Mutating an antibody Fv against a fimbrial protein

The target was a fimbrial protein from Enterobacteriaceae: MATGKSNVAMGLLAPESSVNSAWGFNLITGKTVTWLLDTQYGAPGRARGVGVRVYRAGNPVNFMAVSTVGSGSEGGWMPVIGSNTQQNGSQDGINYYSESFEARLASFGADTLTAGGYQSHVQVLLRIQ

The starting Fv, numbered sequentially along each chain, was: VH: QVQLQQSGAELVRPGTSVKMSCKAAGYTFTKYLMGWIKQRPGHGLEWIGDIDPEDGETNYNEKFKVKATLTADTSSVTAYMQLSSLTSEDSAIYYCTRGGPARISYWGQGTLVTVSA VL: DIVMTQSPSSLAMSVGQKVTLSCKSSQSLQLKNTYLNVLAWYQQKPGQSPKMLVYFASDRGSGVPDRFIGSGSGTDFTLTISSVQAEDLADYFCQQLRKPPYTFGAGTKLELK

All structures and binding outcomes here were predicted by computer rather than measured.

The first candidate carried light Asp59Val. In CDR-L2, the aspartate had formed a salt bridge with target Arg48 and rested against Thr112. Predicted recognition of the target was far poorer than in the parent, the best design so far, which was kept. No reliable pose emerged, but valine cannot pair with arginine's charge, a likely reason for the loss.

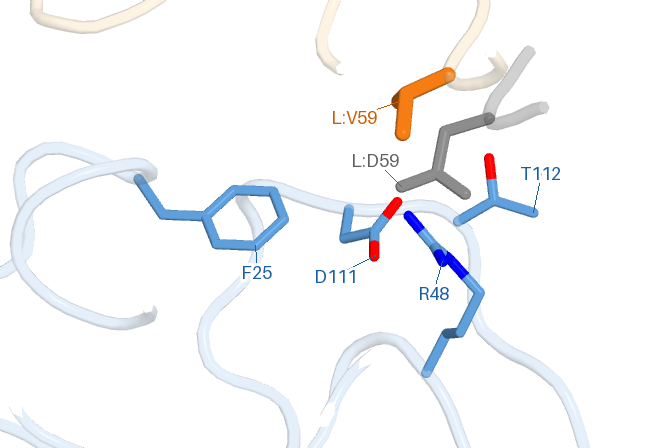
Light Asp59Val near target Arg48 and Thr112, with the old side chain gray, the new one orange and target residues blue. Each close-up shows one of several predicted models, with close polar atoms joined by dashes; some don't hold up in repeat predictions, and the text doesn't count them.

The next candidate combined heavy Arg103Glu + light Asp59Leu + light Gly61Arg. Heavy Arg103 had hydrogen-bonded to the target's Gly24 backbone, light Asp59 had paired with target Arg48, and light Gly61 had grazed target Asp111. Predicted affinity was far lower than the parent's, and the set was dropped. Without a dependable pose, contacts could not single out a cause.

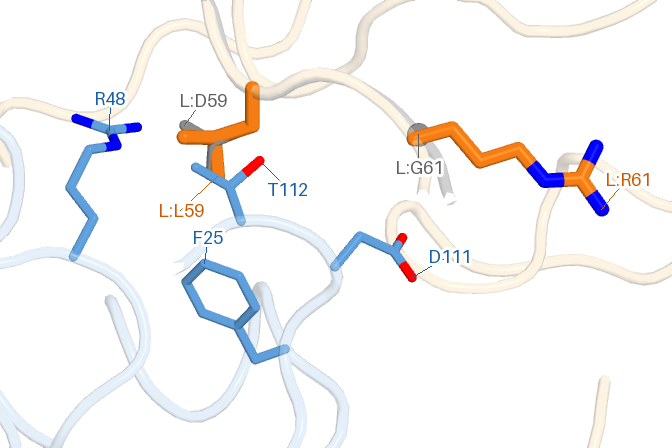
Light Asp59Leu + Gly61Arg laid onto the parent's pose, near target Arg48, Asp111 and Thr112.

Light Asp59Leu was then tried alone, again replacing the partner of target Arg48. The modelled interface bound far worse, so the parent stayed. This candidate could not be placed confidently either. Leucine alone was thus enough for a large loss, suggesting that hydrophobic bulk could not replace the salt bridge.

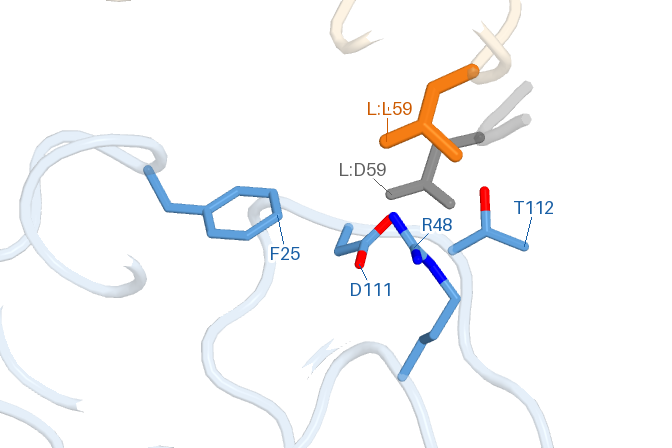
Light Asp59Leu with target Phe25, Arg48, Asp111 and Thr112.

Heavy Glu54Arg + Gly100Thr + Ala102Gly + Arg103Tyr changed CDR-H2 and CDR-H3. Glu54 and Gly100 had lacked steady contacts, while Ala102 had brushed target Gly24 and Arg103 had bonded to its backbone. The predicted binding outlook was positive, and this candidate became the parent.

Heavy Arg54 now hydrogen-bonded to target Thr29. Heavy Thr100 bonded to the target's Gly24 backbone and lay against Phe25 and Asn26, heavy Gly102 made a backbone-to-backbone hydrogen bond with Gly24, and heavy Tyr103 met Phe25. Elsewhere, the heavy Lys31 backbone bonded to target Asn26, and light Tyr55 shifted its hydrogen bonding from target Asp111 to Thr112. CDR-H3 probably fitted the end of the target helix more closely, though no mutation could be credited alone.

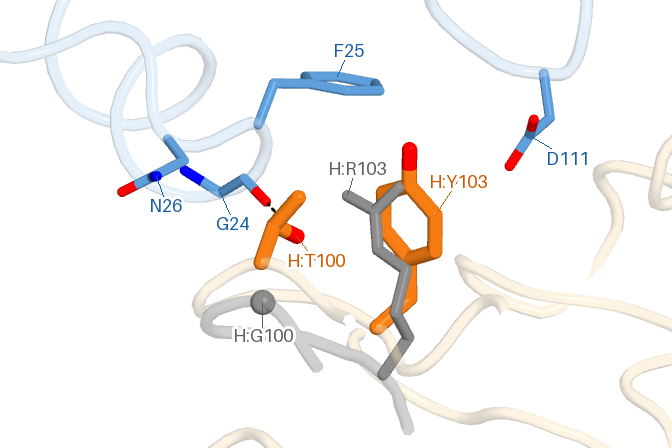
Heavy Arg103Tyr + Gly100Thr with target Gly24, Phe25, Asn26 and Asp111.

Light Tyr102Lys replaced a CDR-L3 residue that had no lasting contact with the target. Computed binding rose, and the mutation was carried forward. The lysine made no steady contact either, although light Met52 now settled against target Asp111. The effect may have been indirect, since the contacts did not clearly explain it.

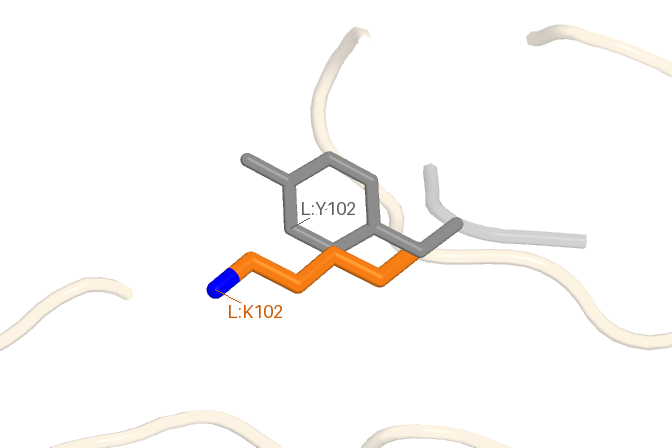
Light Tyr102Lys, with no target residue close enough to be drawn.

Heavy Tyr103His exchanged a ring that, in this parent, lay against target Phe25 and hydrogen-bonded to Asp111. Predicted binding moved downward, so tyrosine stayed. Histidine only skimmed target Gly24, and light Met52 lost its contact with target Asp111. The smaller, more polar ring probably covered Phe25 less well.

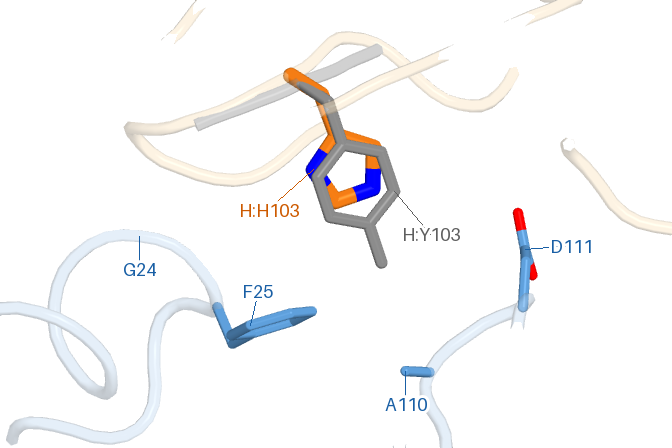
Heavy Tyr103His with target Gly24, Phe25, Ala110 and Asp111.

Next came heavy Tyr32Asn + Thr100Gly + Gly102Ala + Tyr103Gln. Tyr32 had lightly touched target Asn26 and Gly109, while the CDR-H3 residues had engaged target Gly24, Phe25, Asn26 and Asp111. Modelled recognition was far poorer than in the parent, which was retained. Heavy Gly100 made no steady contact, Ala102 touched target Gly24 without the backbone bond, and Gln103 hardly reached it. Dismantling the CDR-H3 contacts was the likely cost.

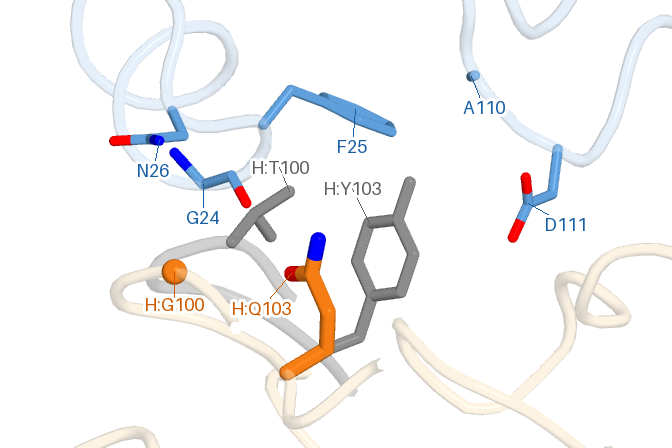
Heavy Tyr103Gln + Thr100Gly with target Gly24, Phe25, Asn26 and Asp111.

Another candidate joined heavy Tyr32Val + heavy Gly102Leu + light Gly61Ser. Heavy Gly102 had bonded to the target's Gly24 backbone, whereas the others had made only glancing contacts. Expected affinity was lower than the parent's, and the candidate was set aside. Heavy Leu102 pressed against target Trp23 and Gly24, and light Ser58 gained a hydrogen bond to target Arg48. However, the backbone bond vanished, as did the heavy chain's links from Arg54 to target Thr29, Thr100 to Phe25 and Tyr103 to Asp111. Leucine's bulk may have displaced the heavy loops.

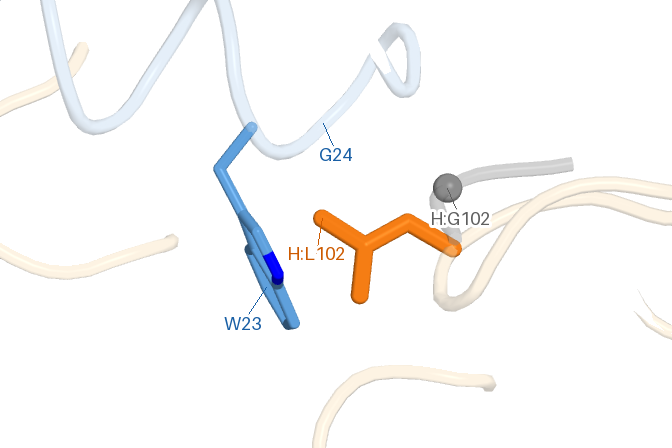
Heavy Gly102Leu with target Trp23 and Gly24.

Heavy Tyr103Glu + heavy Ser105Asp + light Lys32Pro followed. Tyr103 had engaged target Phe25 and Asp111, Ser105 had grazed Asp111, and the Lys32 backbone had bonded to target Asn20. The interface was predicted to bind far worse, leaving the parent unchanged. Proline preserved the backbone bond, but both new carboxylates sat near target Asp111. Charge repulsion, added to the loss of the aromatic ring, was a plausible cause.

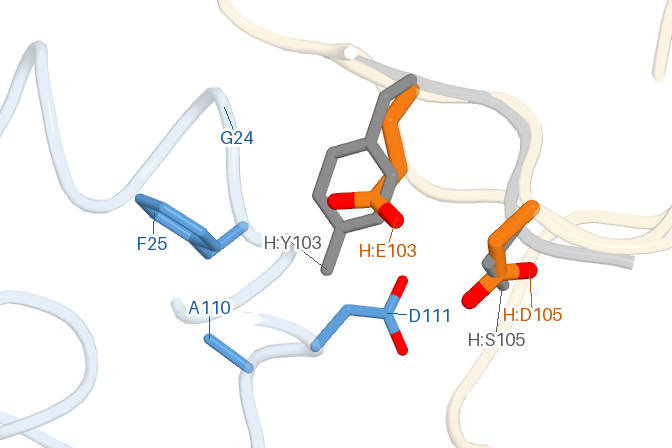
Heavy Tyr103Glu + Ser105Asp with target Gly24, Phe25, Ala110 and Asp111.

In heavy Leu33Gln + Arg98Tyr + Gly102Thr, the outgoing leucine and arginine had brushed target Asn26 and Asp111, respectively, and the glycine had bonded to Gly24. Computed binding dropped, and the parent was kept. Heavy Gln33 and Tyr98 found no steady partners. Heavy Thr102 contacted target Trp23 and hydrogen-bonded to the Gly24 backbone, but heavy Thr100 lost its hold on target Gly24 and Phe25, and heavy Arg54 on Thr29. As with leucine, a side chain at heavy position 102 seemed to gain contacts at its neighbors' expense.

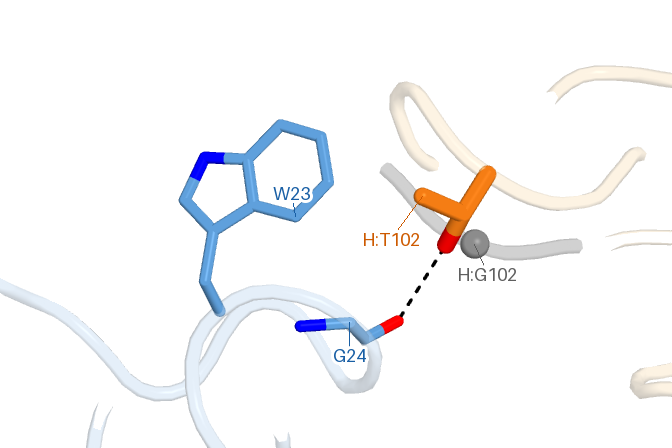
Heavy Gly102Thr with target Trp23 and Gly24.

The next set was heavy Leu33Gly + heavy Arg98Thr + light Asn33Gln + light Asp59Glu. The heavy residues had been marginal contacts, while light Asn33 had hydrogen-bonded to target Glu16 and light Asp59 had paired with target Arg48. Predicted binding went sharply downward, and none was adopted. Light Glu59 kept the salt bridge, but light Gln33 lay against target Glu16 and Ser17 without the hydrogen bond. Heavy Arg54, Gly102 and Tyr103 also lost hydrogen bonds, so heavy Leu33 and Arg98 may have been supporting the binding loops.

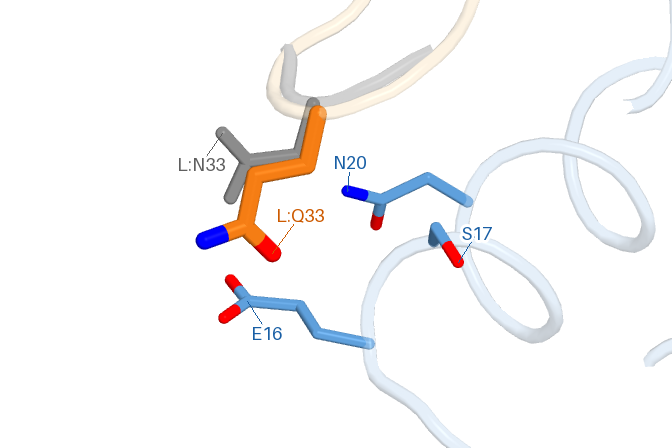
Light Asn33Gln with target Glu16, Ser17 and Asn20.

Heavy Glu57Val + light Val38Phe + light Gly61Arg came next. Neither Glu57 nor Val38 had touched the target steadily, and Gly61 had only grazed target Asp111. Predicted recognition improved over the parent, and this candidate took its place. Light Phe38 rested against target Trp23 and Gly24, light Arg61 skimmed target Asp111 and Thr112, and heavy Val57 found no steady contact. Light Ser62 gained a backbone-to-backbone bond with target Asp111, while heavy Tyr103 lost its bond and light Met52 its packing there. The phenyl ring plausibly filled space that valine could not reach, but its contribution was not isolated.

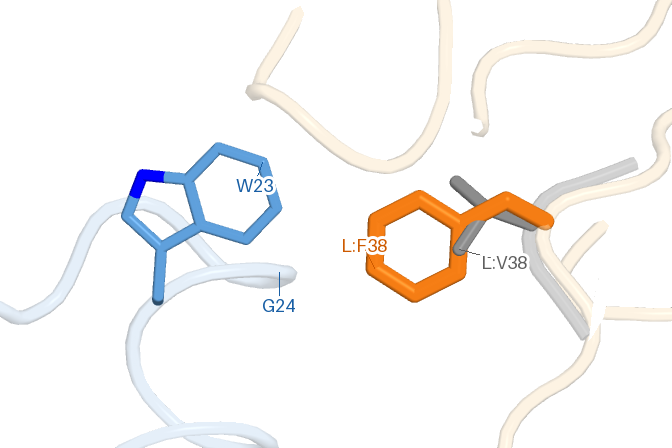
Light Val38Phe with target Trp23 and Gly24.

Light Tyr35His + Leu36Ala + Phe56Leu altered CDR-L1 and CDR-L2. Tyr35 had covered target Gln40, Gly42 and Ala43, Leu36 had met target Ser21 and Tyr41, and Phe56 had lain against target Gly24 and Phe25. The modelled interface bound far worse, so the parent remained. Histidine kept tyrosine's partners and added a hydrogen bond to Gln40, but alanine scarcely reached Tyr41 and the new leucine retained only Phe25. Lost hydrophobic packing probably outweighed the added bond.

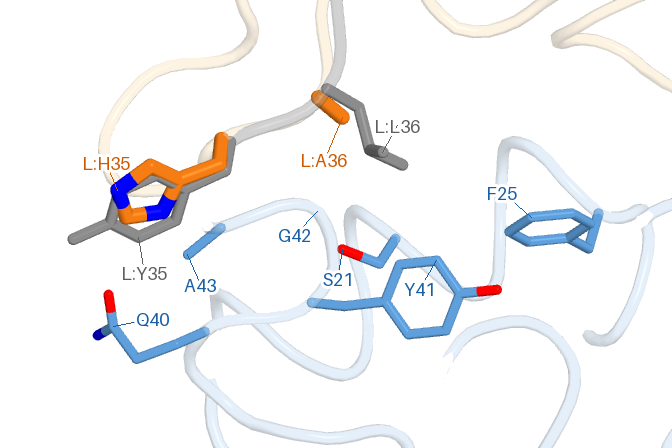
Light Tyr35His + Leu36Ala with target Ser21, Gln40, Tyr41, Gly42 and Ala43.

Another candidate carried heavy Thr100Gly + heavy Tyr103Gln + light Asn33Gly + light Arg61Ala. The heavy residues had engaged target Gly24 through Asn26, light Asn33 had bonded to target Glu16, and light Arg61 had brushed target Asp111 and Thr112. The computed binding outlook was strongly negative, and the set was discarded. No trustworthy pose was available, but both heavy mutations had appeared in an earlier large loss, again pointing to CDR-H3.

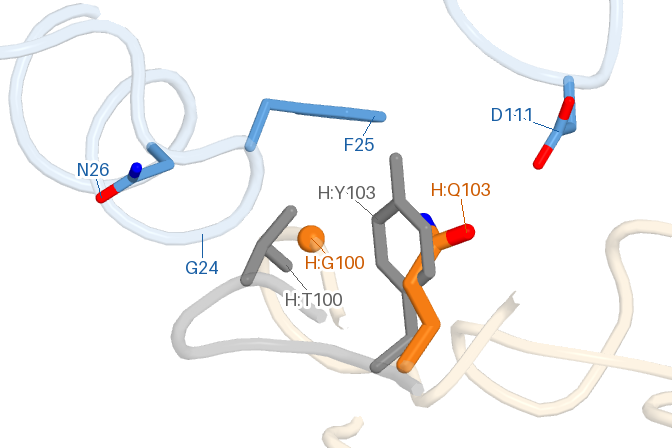
Heavy Thr100Gly + Tyr103Gln laid onto the parent's pose, near target Gly24, Phe25 and Asn26.

Heavy Arg54His + light Thr34Asn + light Leu36Val + light Phe38Gln was then tried. Arg54 had bonded to target Ile28 and Thr29. On the light chain, Thr34 had contacted target Asn20, Leu36 had met Ser21 and Tyr41, and Phe38 had covered Trp23 and Gly24. Predicted affinity was far lower, and the parent stood. Light Asn34 hydrogen-bonded to target Ser17 and Ser21, and light Lys32 gained a salt bridge with target Glu16. Yet histidine lost steady contact, valine kept only Tyr41, and glutamine hardly touched Trp23 and Gly24. The new polar contacts apparently could not compensate.

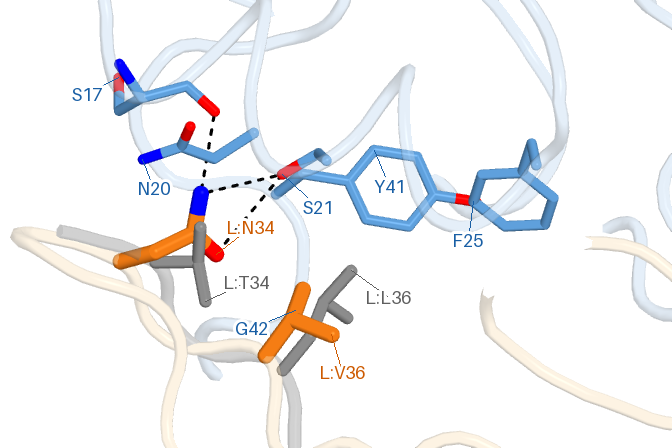
Light Thr34Asn + Leu36Val with target Ser17, Asn20, Ser21 and Tyr41.

The best design carried heavy Glu54Arg + Glu57Val + Gly100Thr + Ala102Gly + Arg103Tyr and light Val38Phe + Gly61Arg + Tyr102Lys, and was predicted to bind far better than the start, with a confidently modelled interface.

Its sequence was: VH: QVQLQQSGAELVRPGTSVKMSCKAAGYTFTKYLMGWIKQRPGHGLEWIGDIDPRDGVTNYNEKFKVKATLTADTSSVTAYMQLSSLTSEDSAIYYCTRGTPGYISYWGQGTLVTVSA VL: DIVMTQSPSSLAMSVGQKVTLSCKSSQSLQLKNTYLNFLAWYQQKPGQSPKMLVYFASDRRSGVPDRFIGSGSGTDFTLTISSVQAEDLADYFCQQLRKPPKTFGAGTKLELK

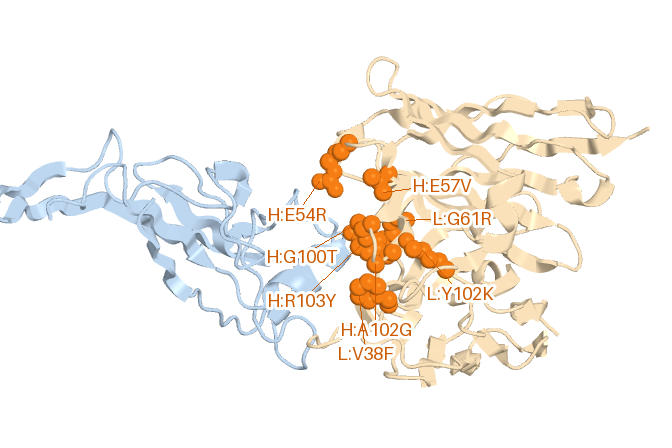
The whole final complex, with the target pale blue, the binder pale orange and side chains that differ from the start as orange spheres.

The predictions favored a close fit around target Trp23 through Asn26. On the heavy chain, that meant a small hydrogen-bonding threonine at 100, proline at 101, glycine at 102 to let the backbones meet, and tyrosine at 103 against target Phe25, with a long donor, Arg54, reaching target Ile28 and Thr29. On the light chain, it meant aromatic rings at 38 and 56 over the same helix, leucine at 36 against target Ser21 and Tyr41, and aspartate at 59 opposite target Arg48. Light Tyr35 covered the target's Gln40 loop, and light Tyr55 held target Asp111 and Thr112.

Single mutations supported light Asp59, heavy Tyr103 and, away from the contacts, light Lys102. The other preferences were inferred from combinations or modelled contacts. The predictions disfavored hydrophobic replacements for light Asp59, added bulk at heavy 102, acidic side chains near target Asp111, and trimming the residues that packed against the target, even where new hydrogen bonds formed nearby.